# Designing a minibinder for glutathione transferase

The target is a glutathione transferase from Pseudomonadota.

Target sequence: MIKLHHLDYSRSHRVLWLLEELGLPYELVRYPRTETFQAPEALKRVHPLGKSPVLEDGELQLSESSAILRYLNQRYGQGRFAPEPGTATWAHHEEWLDFVEASAWPPVLILIFGKRGDVGVLEPRGKPELDRVIGYLSDHLRGKTYIVDDRLTLADIQLSYLGAMVAMAGVLDDYPVFKAYFEGLRQLPGCQRAEAKGGKMLPDKL

Starting minibinder sequence: QKKKLTKAQQLSLAKRLAPFSSFTEEDLEAIEEALEEADDDDEDVEGLTEEENEARVAEFMEEMQSFI

Computed backbone of the complex, before any changes:
Amino acid sequence: MIKLHHLDYSRSHRVLWLLEELGLPYELVRYPRTETFQAPEALKRVHPLGKSPVLEDGELQLSESSAILRYLNQRYGQGRFAPEPGTATWAHHEEWLDFVEASAWPPVLILIFGKRGDVGVLEPRGKPELDRVIGYLSDHLRGKTYIVDDRLTLADIQLSYLGAMVAMAGVLDDYPVFKAYFEGLRQLPGCQRAEAKGGKMLPDKL
Amino acid sequence: QKKKLTKAQQLSLAKRLAPFSSFTEEDLEAIEEALEEADDDDEDVEGLTEEENEARVAEFMEEMQSFI
């Protein structure tokens, strides 16, 4: 039995979306945000660091959204949401799958926390860095619907929540190529089913 | 609610973020210069050890990442 521990308005939407694409039976355990938009303490009963997503599959308990996406695609998707392993296309797919966690989250969080006054003199550095990061991504997206192949892959699912993060930072409109990509992903039926079950990627009011 | 990061903590945060960003040496120097110009009357920085500063920065980074 598959169980997903899902924090509202979080990276765990990526996993929920893939579960919908795979058509798997699963139990969804939702965790609301606290009044200050933090992860609740209840998540520490599932993950010692209080993080989401956490996937349970029988006796297996797995964290880290990219690892969970790879596991589900291999075990239940016959690898169909990724290019053929060992090819150049697959290598670029792996590169994009890691991109957000390796390169993109710092400038976006600097912008979000800068609106709150929380990062001091770092605040002016967020936007120029985000421009570089999203510009790089946008150059690779130009003329494409999906980042790697002519079809949805795990890389797109992983990248989708970056769009939500940039929107929460209030600057999505600054990046028209990326905005169109993100909005196109949100129109996909699996993404819509995930939002129907786990809540929207974006809160109505932040 | 939580105290603002001290100057030492802001610099430590910038250095921890640098591997995940395109921050140059010039960017870090600009951050240090901005910290020298910042109003330090807003903070009670006396008495914190290096270990306490690093613990606060690690906690702040966890808070940032848990936001998403």
């Amino acid at each position: 039995m598959i169980k997903l521990h899902h924090l509202d308005y979080s990276r765990s939407h990526r996993v929920l979306w893939l579960l919908e694409e795979l058509g798997l039976p699963y139990e969804l355990v939702r965790y609301p945000r606290t009044e200050t938009f933090q992860a609740p303490e209840a998540l520490k009963r599932v993950h010692p660091l209080g993080k989401s997503p956490v996937l349970e599959d029988g006796e297996l308990q797995l964290s880290e959204s990219s690892a969970i996406l790879r596991y589900l695609n291999q075990r239940y998707g016959q690898g169909r949401f990724a290019p053929e392993p060992g090819t150049a296309t697959w290598a670029h797919h792996e590169e994009w799958l890691d991109f957000v966690e390796a390169s993109a989250w710092p400038p976006v969080l600097i912008l979000i926390f800068g609106k709150r006054g929380d990062v001091g003199v770092l605040e002016p550095r967020g936007k120029p860095e985000l421009d570089r990061v999203i510009g790089y991504l946008s150059d690779h997206l130009r003329g494409k619907t999906y980042i790697v192949d002519d079809r949805l892959t795990l890389a797109d699912i992983q990248l989708s929540y970056l769009g939500a993060m940039v929107a929460m930072a209030g600057v999505l409109d600054d990046y028209p190529v990326f905005k169109a990509y993100f909005e196109g992903l949100r129109q996909l039926p699996g993404c819509q089913r995930a939002e129907a079950k786990g809540g929207k990627m974006l809160p109505d009011k932040l | 609610q939580k105290k603002k990061l001290t100057k030492a903590q802001q610099l430590s945060l910038a250095k921890r973020l640098a591997p995940f960003s395109s921050f140059t040496e010039e960017d870090l120097e600009a951050i240090e210069e901005a910290l020298e110009e910042a109003d330090d009357d807003d903070e009670d920085v006396e008495g914190l050890t290096e270990e306490e500063n690093e613990a606060r920065v690690a906690e702040f980074m966890e808070e940032m990442q848990s936001f998403i």

All structures and binding effects reported here are computed predictions, not measurements.

## Step 1: M64I and Q65D

Problem: Suppose someone swaps M64I and Q65D into the binder's helix 4. Is that an upgrade for predicted binding?

Solution: No, a downgrade. In the starting design, M64 rests against target L109 and F113, while Q65 touches target W105 and hydrogen-bonds through its backbone to R11. The variant cannot be placed reliably. Branched isoleucine and charged aspartate may both fit this hydrophobic patch poorly. The starting design remains the parent sequence, the best so far.

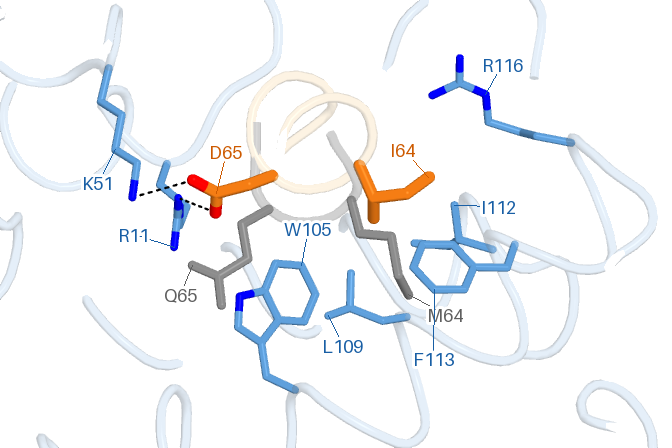
M64I and Q65D near target W105, L109 and F113, with old side chains gray, new ones orange and target residues blue. In every panel, a dashed line is a polar contact in that particular model; the description keeps to bonds found in a majority of the models.

## Step 2: A38L and I68L

Problem: Could you tell me whether the binder's loop mutations A38L and I68L improve or spoil predicted binding?

Solution: They improve it. A38 only grazes target V121, whereas the longer leucine settles against it, plausibly burying more hydrophobic surface. L68 preserves isoleucine's contacts with target R11, L109 and M165, including the backbone hydrogen bond to R11. Contacts elsewhere shift too, so neither mutation earns sole credit. Both enter the parent sequence.

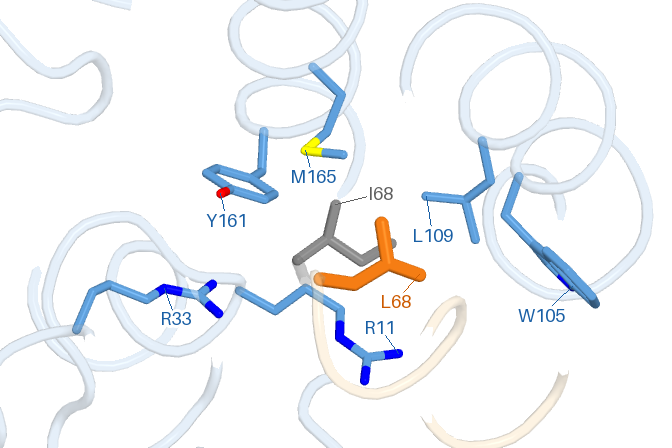
I68L beside target R11, L109 and M165.

## Step 3: L17M, I31K and F60L

Problem: Would you expect L17M, I31K and F60L, in binder helices 1, 2 and 4, to help engage the target?

Solution: No, they should hinder engagement greatly. In the parent, L17 meets target W105 and I110, I31 meets L122 and R125, and F60 meets F113, D118 and V119. The variant's position is uncertain, but lysine may be repelled by target R125. The parent sequence stays.

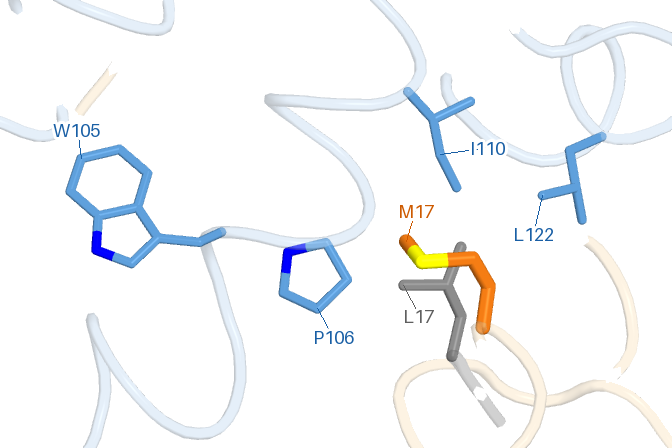
L17M near target W105, P106 and I110.

## Step 4: F60V and Q65W

Problem: Suppose binder helix 4 receives F60V and Q65W. Does the model see an upgrade?

Solution: Yes, an upgrade. V60 gives up phenylalanine's contacts with target F113 and V119 and merely brushes D118. Position 65 moves from target W105 to P106 and L109, nonpolar partners suited to tryptophan's broad ring. Binder L5 and L13 also reach target V119, perhaps compensating for the lost phenylalanine. Both mutations are carried forward.

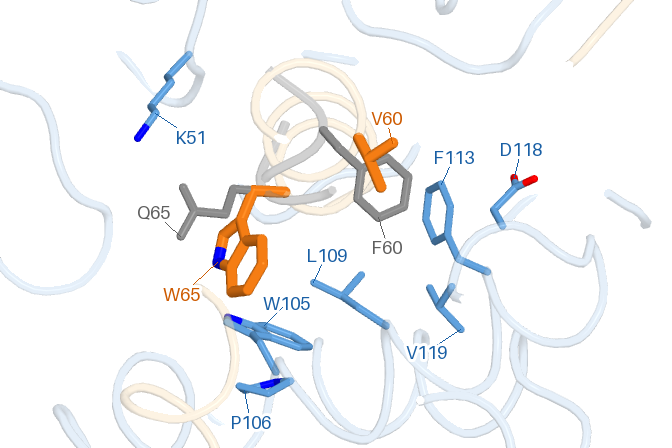
Q65W and F60V with target P106, L109, F113 and D118.

## Step 5: L13I, A34V and F67I

Problem: Do L13I, A34V and F67I, in binder helices 1, 2 and 4, tend to improve or spoil modelled binding?

Solution: They spoil it badly. The parent's L13 touches target V119 and L122, and A34 touches V121. F67 nestles among target F37, I112, F113, M165 and M168, with a backbone hydrogen bond to R33. No dependable complex emerges for the variant. All three replacements branch near the backbone, which can strain helices, and isoleucine may underfill the ring's pocket. None is kept.

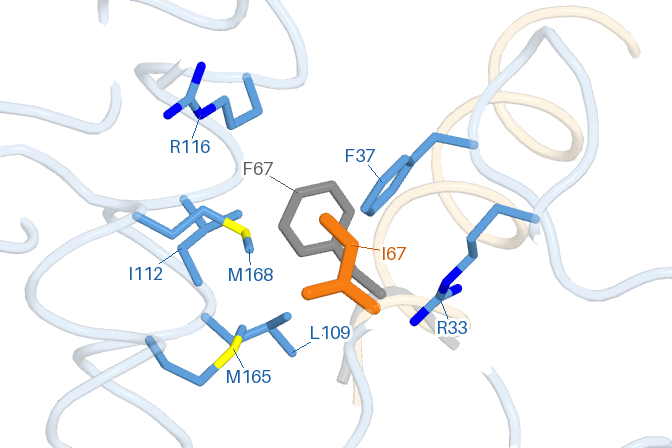
F67I among target F37, I112, M165 and M168.

## Step 6: F23M, I31A and F67K

Problem: Should the binder's loop mutation F23M, together with I31A and F67K, help it engage the target?

Solution: No, engagement is predicted to suffer severely. The parent's F23 lies against target I110, L122, R125 and E129, and I31 shares L122 and R125. With the variant's placement unresolved, likely costs are lost bulk at both positions and a charge in F67's hydrophobic pocket. The parent sequence stands.

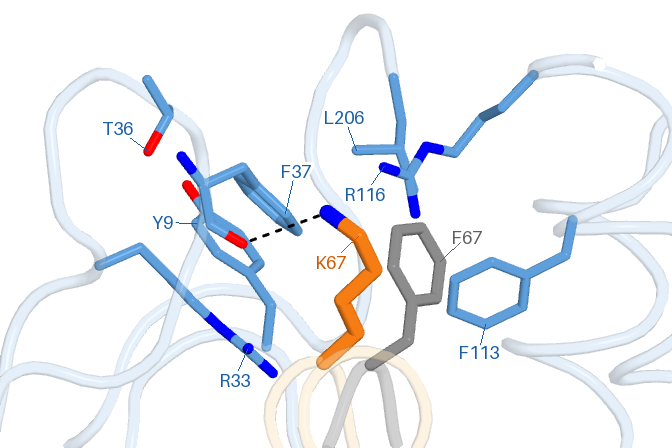
F67K near target R33, F37 and F113.

## Step 7: L35F and E63D

Problem: Suppose the binder takes L35F in helix 2 and E63D in helix 4. Is that a predicted upgrade?

Solution: No, a steep downgrade. The parent's L35 contacts target V121, while E63 leans on target F113 and forms a salt bridge with R116, despite the like charge of nearby D118. The variant finds no reliable fit. Aspartate may be too short for the bridge, or phenylalanine may fit V121 awkwardly. Both are dropped.

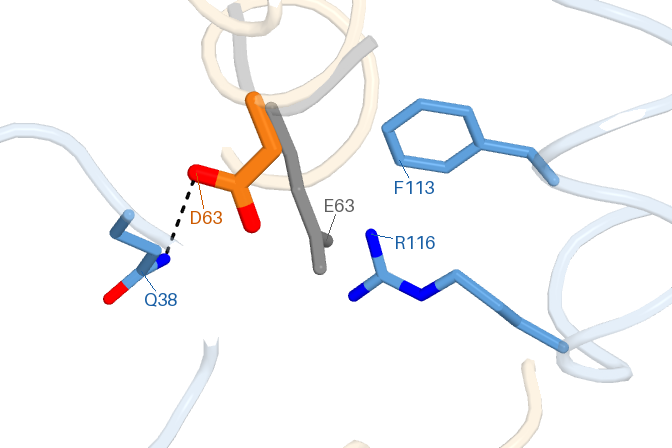
E63D beside target Q38, F113 and R116.

## Step 8: A34F and M64D

Problem: Can you say whether A34F in binder helix 2 and M64D in helix 4 improve or spoil computed binding?

Solution: They spoil it considerably. The parent's small A34 sits against target V121, and M64 against L109, F113 and V119. The model cannot settle on an arrangement for the variant. A ring could crowd V121, and burying aspartate among hydrophobic residues is usually costly. The parent sequence is unchanged.

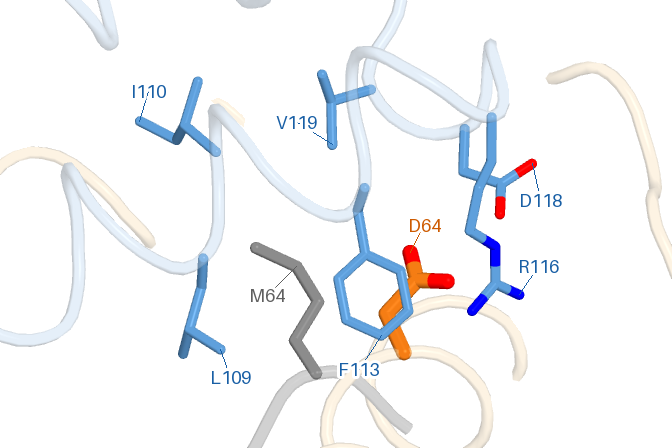
M64D laid onto the earlier design's pose, near target L109, F113 and V119.

## Step 9: L35G, E63V and S66V

Problem: Would you expect L35G in binder helix 2, plus E63V and S66V in helix 4, to aid engagement?

Solution: No, they should hinder it substantially. Glycine removes the side chain touching target V121, and V63 cannot form a salt bridge with R116. V66 lacks the hydroxyl of S66, which hydrogen-bonds to target Q38 while its backbone bonds to R33. Any of these losses could explain why the variant has no trustworthy placement. None is retained.

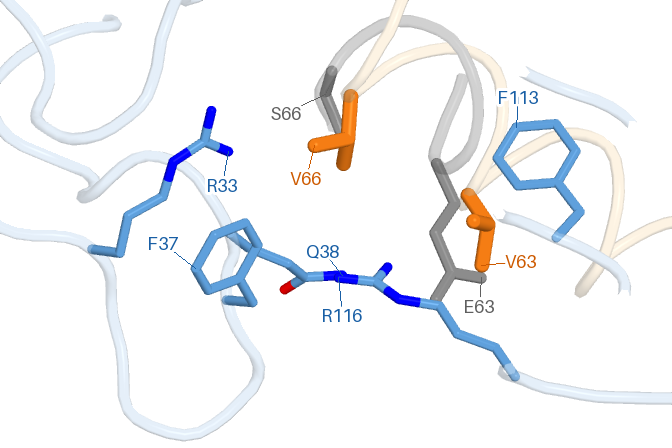
S66V and E63V near target R33, Q38 and R116.

## Step 10: I31V and F67Y

Problem: Suppose someone introduces I31V and F67Y into the binder. Would the prediction be an upgrade?

Solution: No, a major downgrade, leaving the binding arrangement uncertain. Valine shortens the side chain facing target L122 and R125, while tyrosine adds a hydroxyl to the ring enclosed by target F37, I112, F113 and nearby methionines. Both positions may need a precise fit, but all their replacements come with other mutations, so blame stays unassigned. The parent sequence remains.

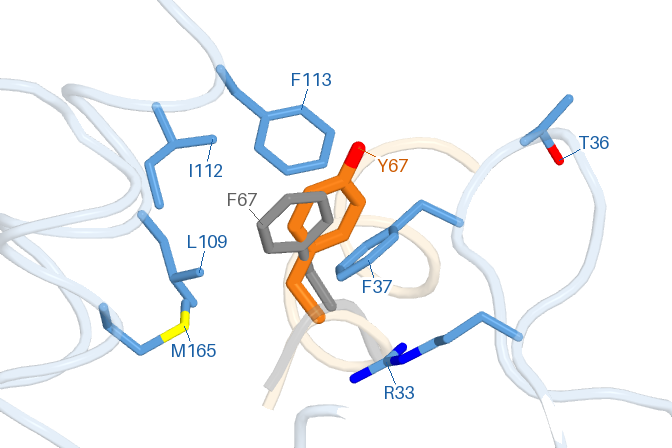
F67Y among target F37, I112, F113 and M165.

## Step 11: F20I, S21V and S66N

Problem: Do binder mutations F20I, S21V and S66N tend to improve or spoil predicted binding?

Solution: They spoil it markedly. In the parent, F20 in helix 1 only skims target A102 and P106, and loop residue S21 skims P106 and E129. S66 holds hydrogen bonds to target R33 and Q38, whose geometry asparagine might disturb. The variant lacks a credible placement, so the contacts cannot settle the cause. All three are discarded.

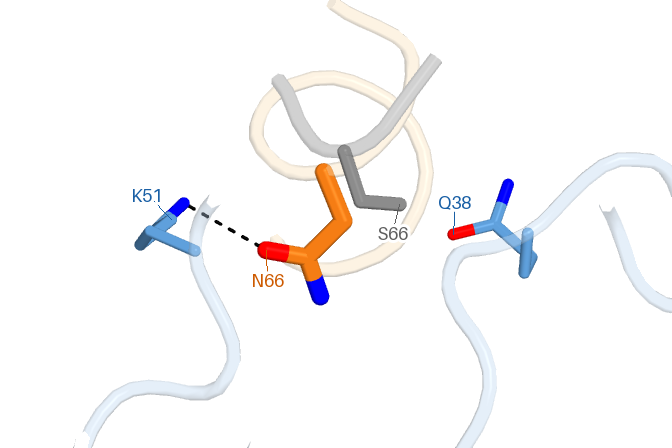
S66N near target Q38 and K51.

## Step 12: S22K and D27W

Problem: Would you expect S22K in a binder loop and D27W in helix 2 to help engagement?

Solution: No, the model shows a large setback. S22's backbone hydrogen-bonds to target E129 and R132, but K22 touches S103 instead. D27's salt bridges with target R125 and R132 give way to tryptophan contacts with I110, L122 and R125, and a hydrogen bond to R125's backbone. Binder F23 loses those same three partners, suggesting that the new ring displaces it. Neither mutation is kept.

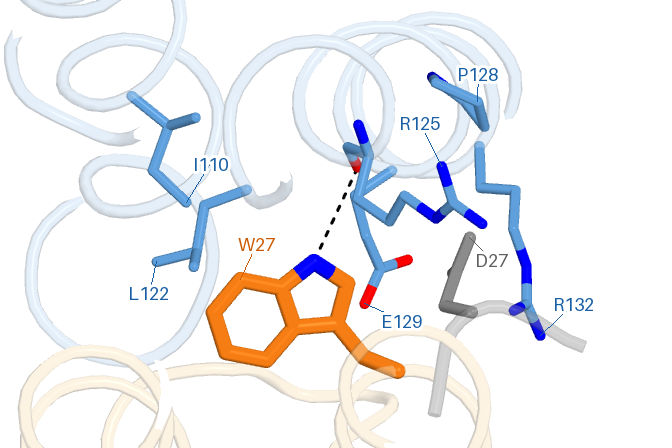
D27W near target I110, L122, R125 and R132.

## Step 13: S12L, L17W and V45A

Problem: Suppose binder helix 1 gets S12L and L17W, and helix 3 gets V45A. Is predicted binding upgraded?

Solution: Yes, it is. The parent's L17 touches target I110, whereas W17 spans P106, L109, I110 and L122. Positions 12 and 45 make no lasting target contact before or after. Binder S21 gains a hydrogen bond to target E129, while binder S66 loses its bond to R33. Fuller hydrophobic coverage by tryptophan is a plausible explanation, though it is not tested alone. All three join the parent sequence.

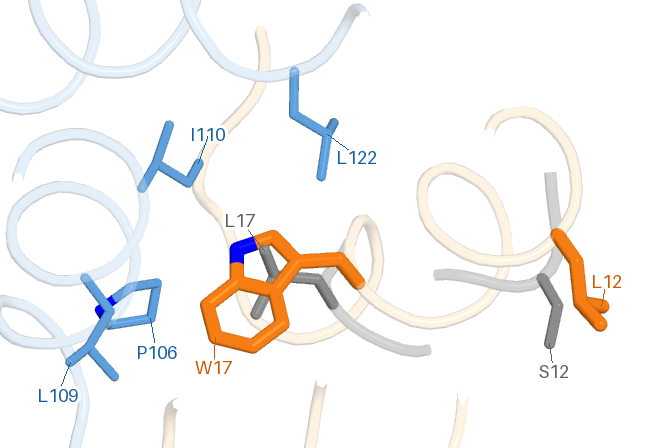
L17W and S12L, shown with target P106, L109, I110 and L122.

## Step 14: S22F, D27E and L35M

Problem: Could you say whether S22F, D27E and L35M improve or spoil the binder's modelled binding?

Solution: They spoil it heavily. F22 keeps the backbone hydrogen bonds to target E129 and R132, but trades serine's snug contact with E129 for one with S103. E27 retains the salt bridge to target R132 and loses the one to R125, while M35 lets go of V121. Side-chain size and shape seem to matter even when charge or hydrophobicity is preserved. The parent sequence holds.

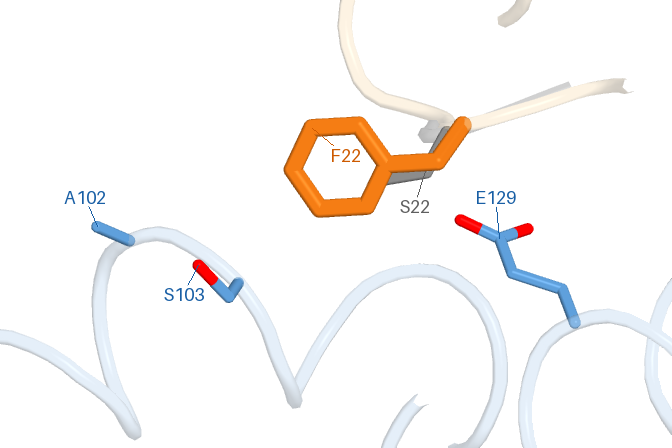
S22F beside target A102, S103 and E129.

## Step 15: Q10R and L68F

Problem: Should Q10R in binder helix 1 and L68F at its C-terminus help engage the target?

Solution: No, they should hinder it sharply. R10 touches target V121 but loses glutamine's hydrogen bond to that residue's backbone and its contact with G120. F68 keeps the backbone bond to target R11, leaves W105, and adds I112, F113, Y161, M168, L202 and L206. This wider contact does not explain the decline, though the lost hydrogen bond might contribute. Neither mutation is carried forward.

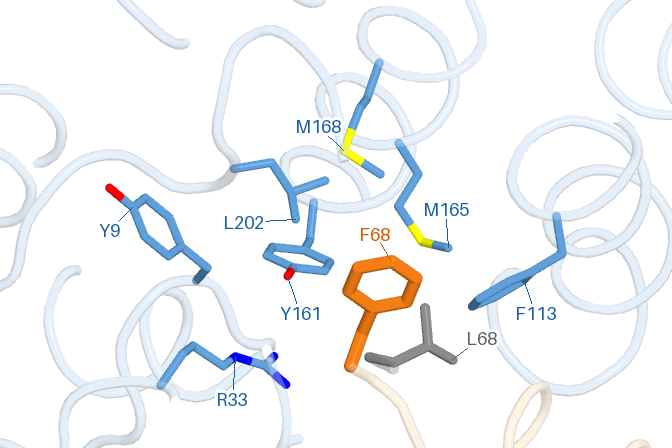
L68F among target F113, Y161, M165 and M168.

## What this target wants from a binder

The best design comes from step 13 and carries S12L, L17W, A38L, V45A, F60V, Q65W and I68L. Its interface is modelled with confidence, and it is predicted to bind far better than the starting design.

Final sequence: QKKKLTKAQQLLLAKRWAPFSSFTEEDLEAIEEALEELDDDDEDAEGLTEEENEARVAEVMEEMWSFL

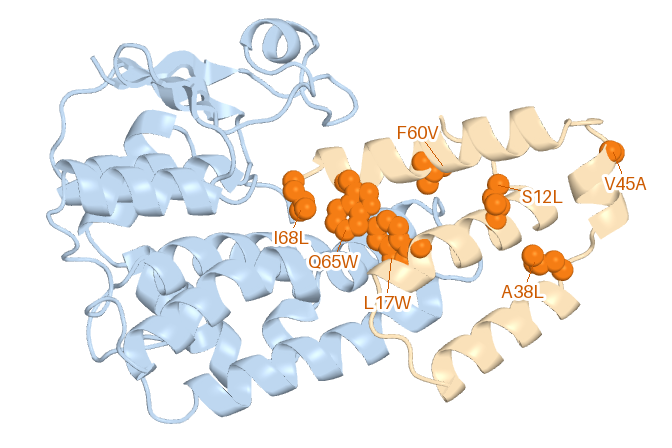
The final complex, with the target pale blue, the binder pale orange and side chains that differ from the start as orange spheres.

The predictions favor broad hydrophobic coverage of target P106, L109 and I110, supplied by binder W17 and W65 with help from F23. They favor methionine at binder position 64 against target F113, phenylalanine at 67 in the pocket beside F37, and leucine at 68, with its backbone bonded to target R11. Binder L13, A34, L35 and L38 provide aliphatic contacts along the target's V119 to L122 loop, and I31 rests against target R125.

The favored polar contacts run from binder Q10 to target V121's backbone, from S22's backbone to E129 and R132, from D27 to R125 and R132, and from E63 to R116.

Because mutations always come in groups, the cautions are inferences. The predictions argue against charges at binder positions 64 and 67, bulk at 22 and 34, altered acids at 27 and 63, and even conservative replacements of I31, L35, S66 or F67.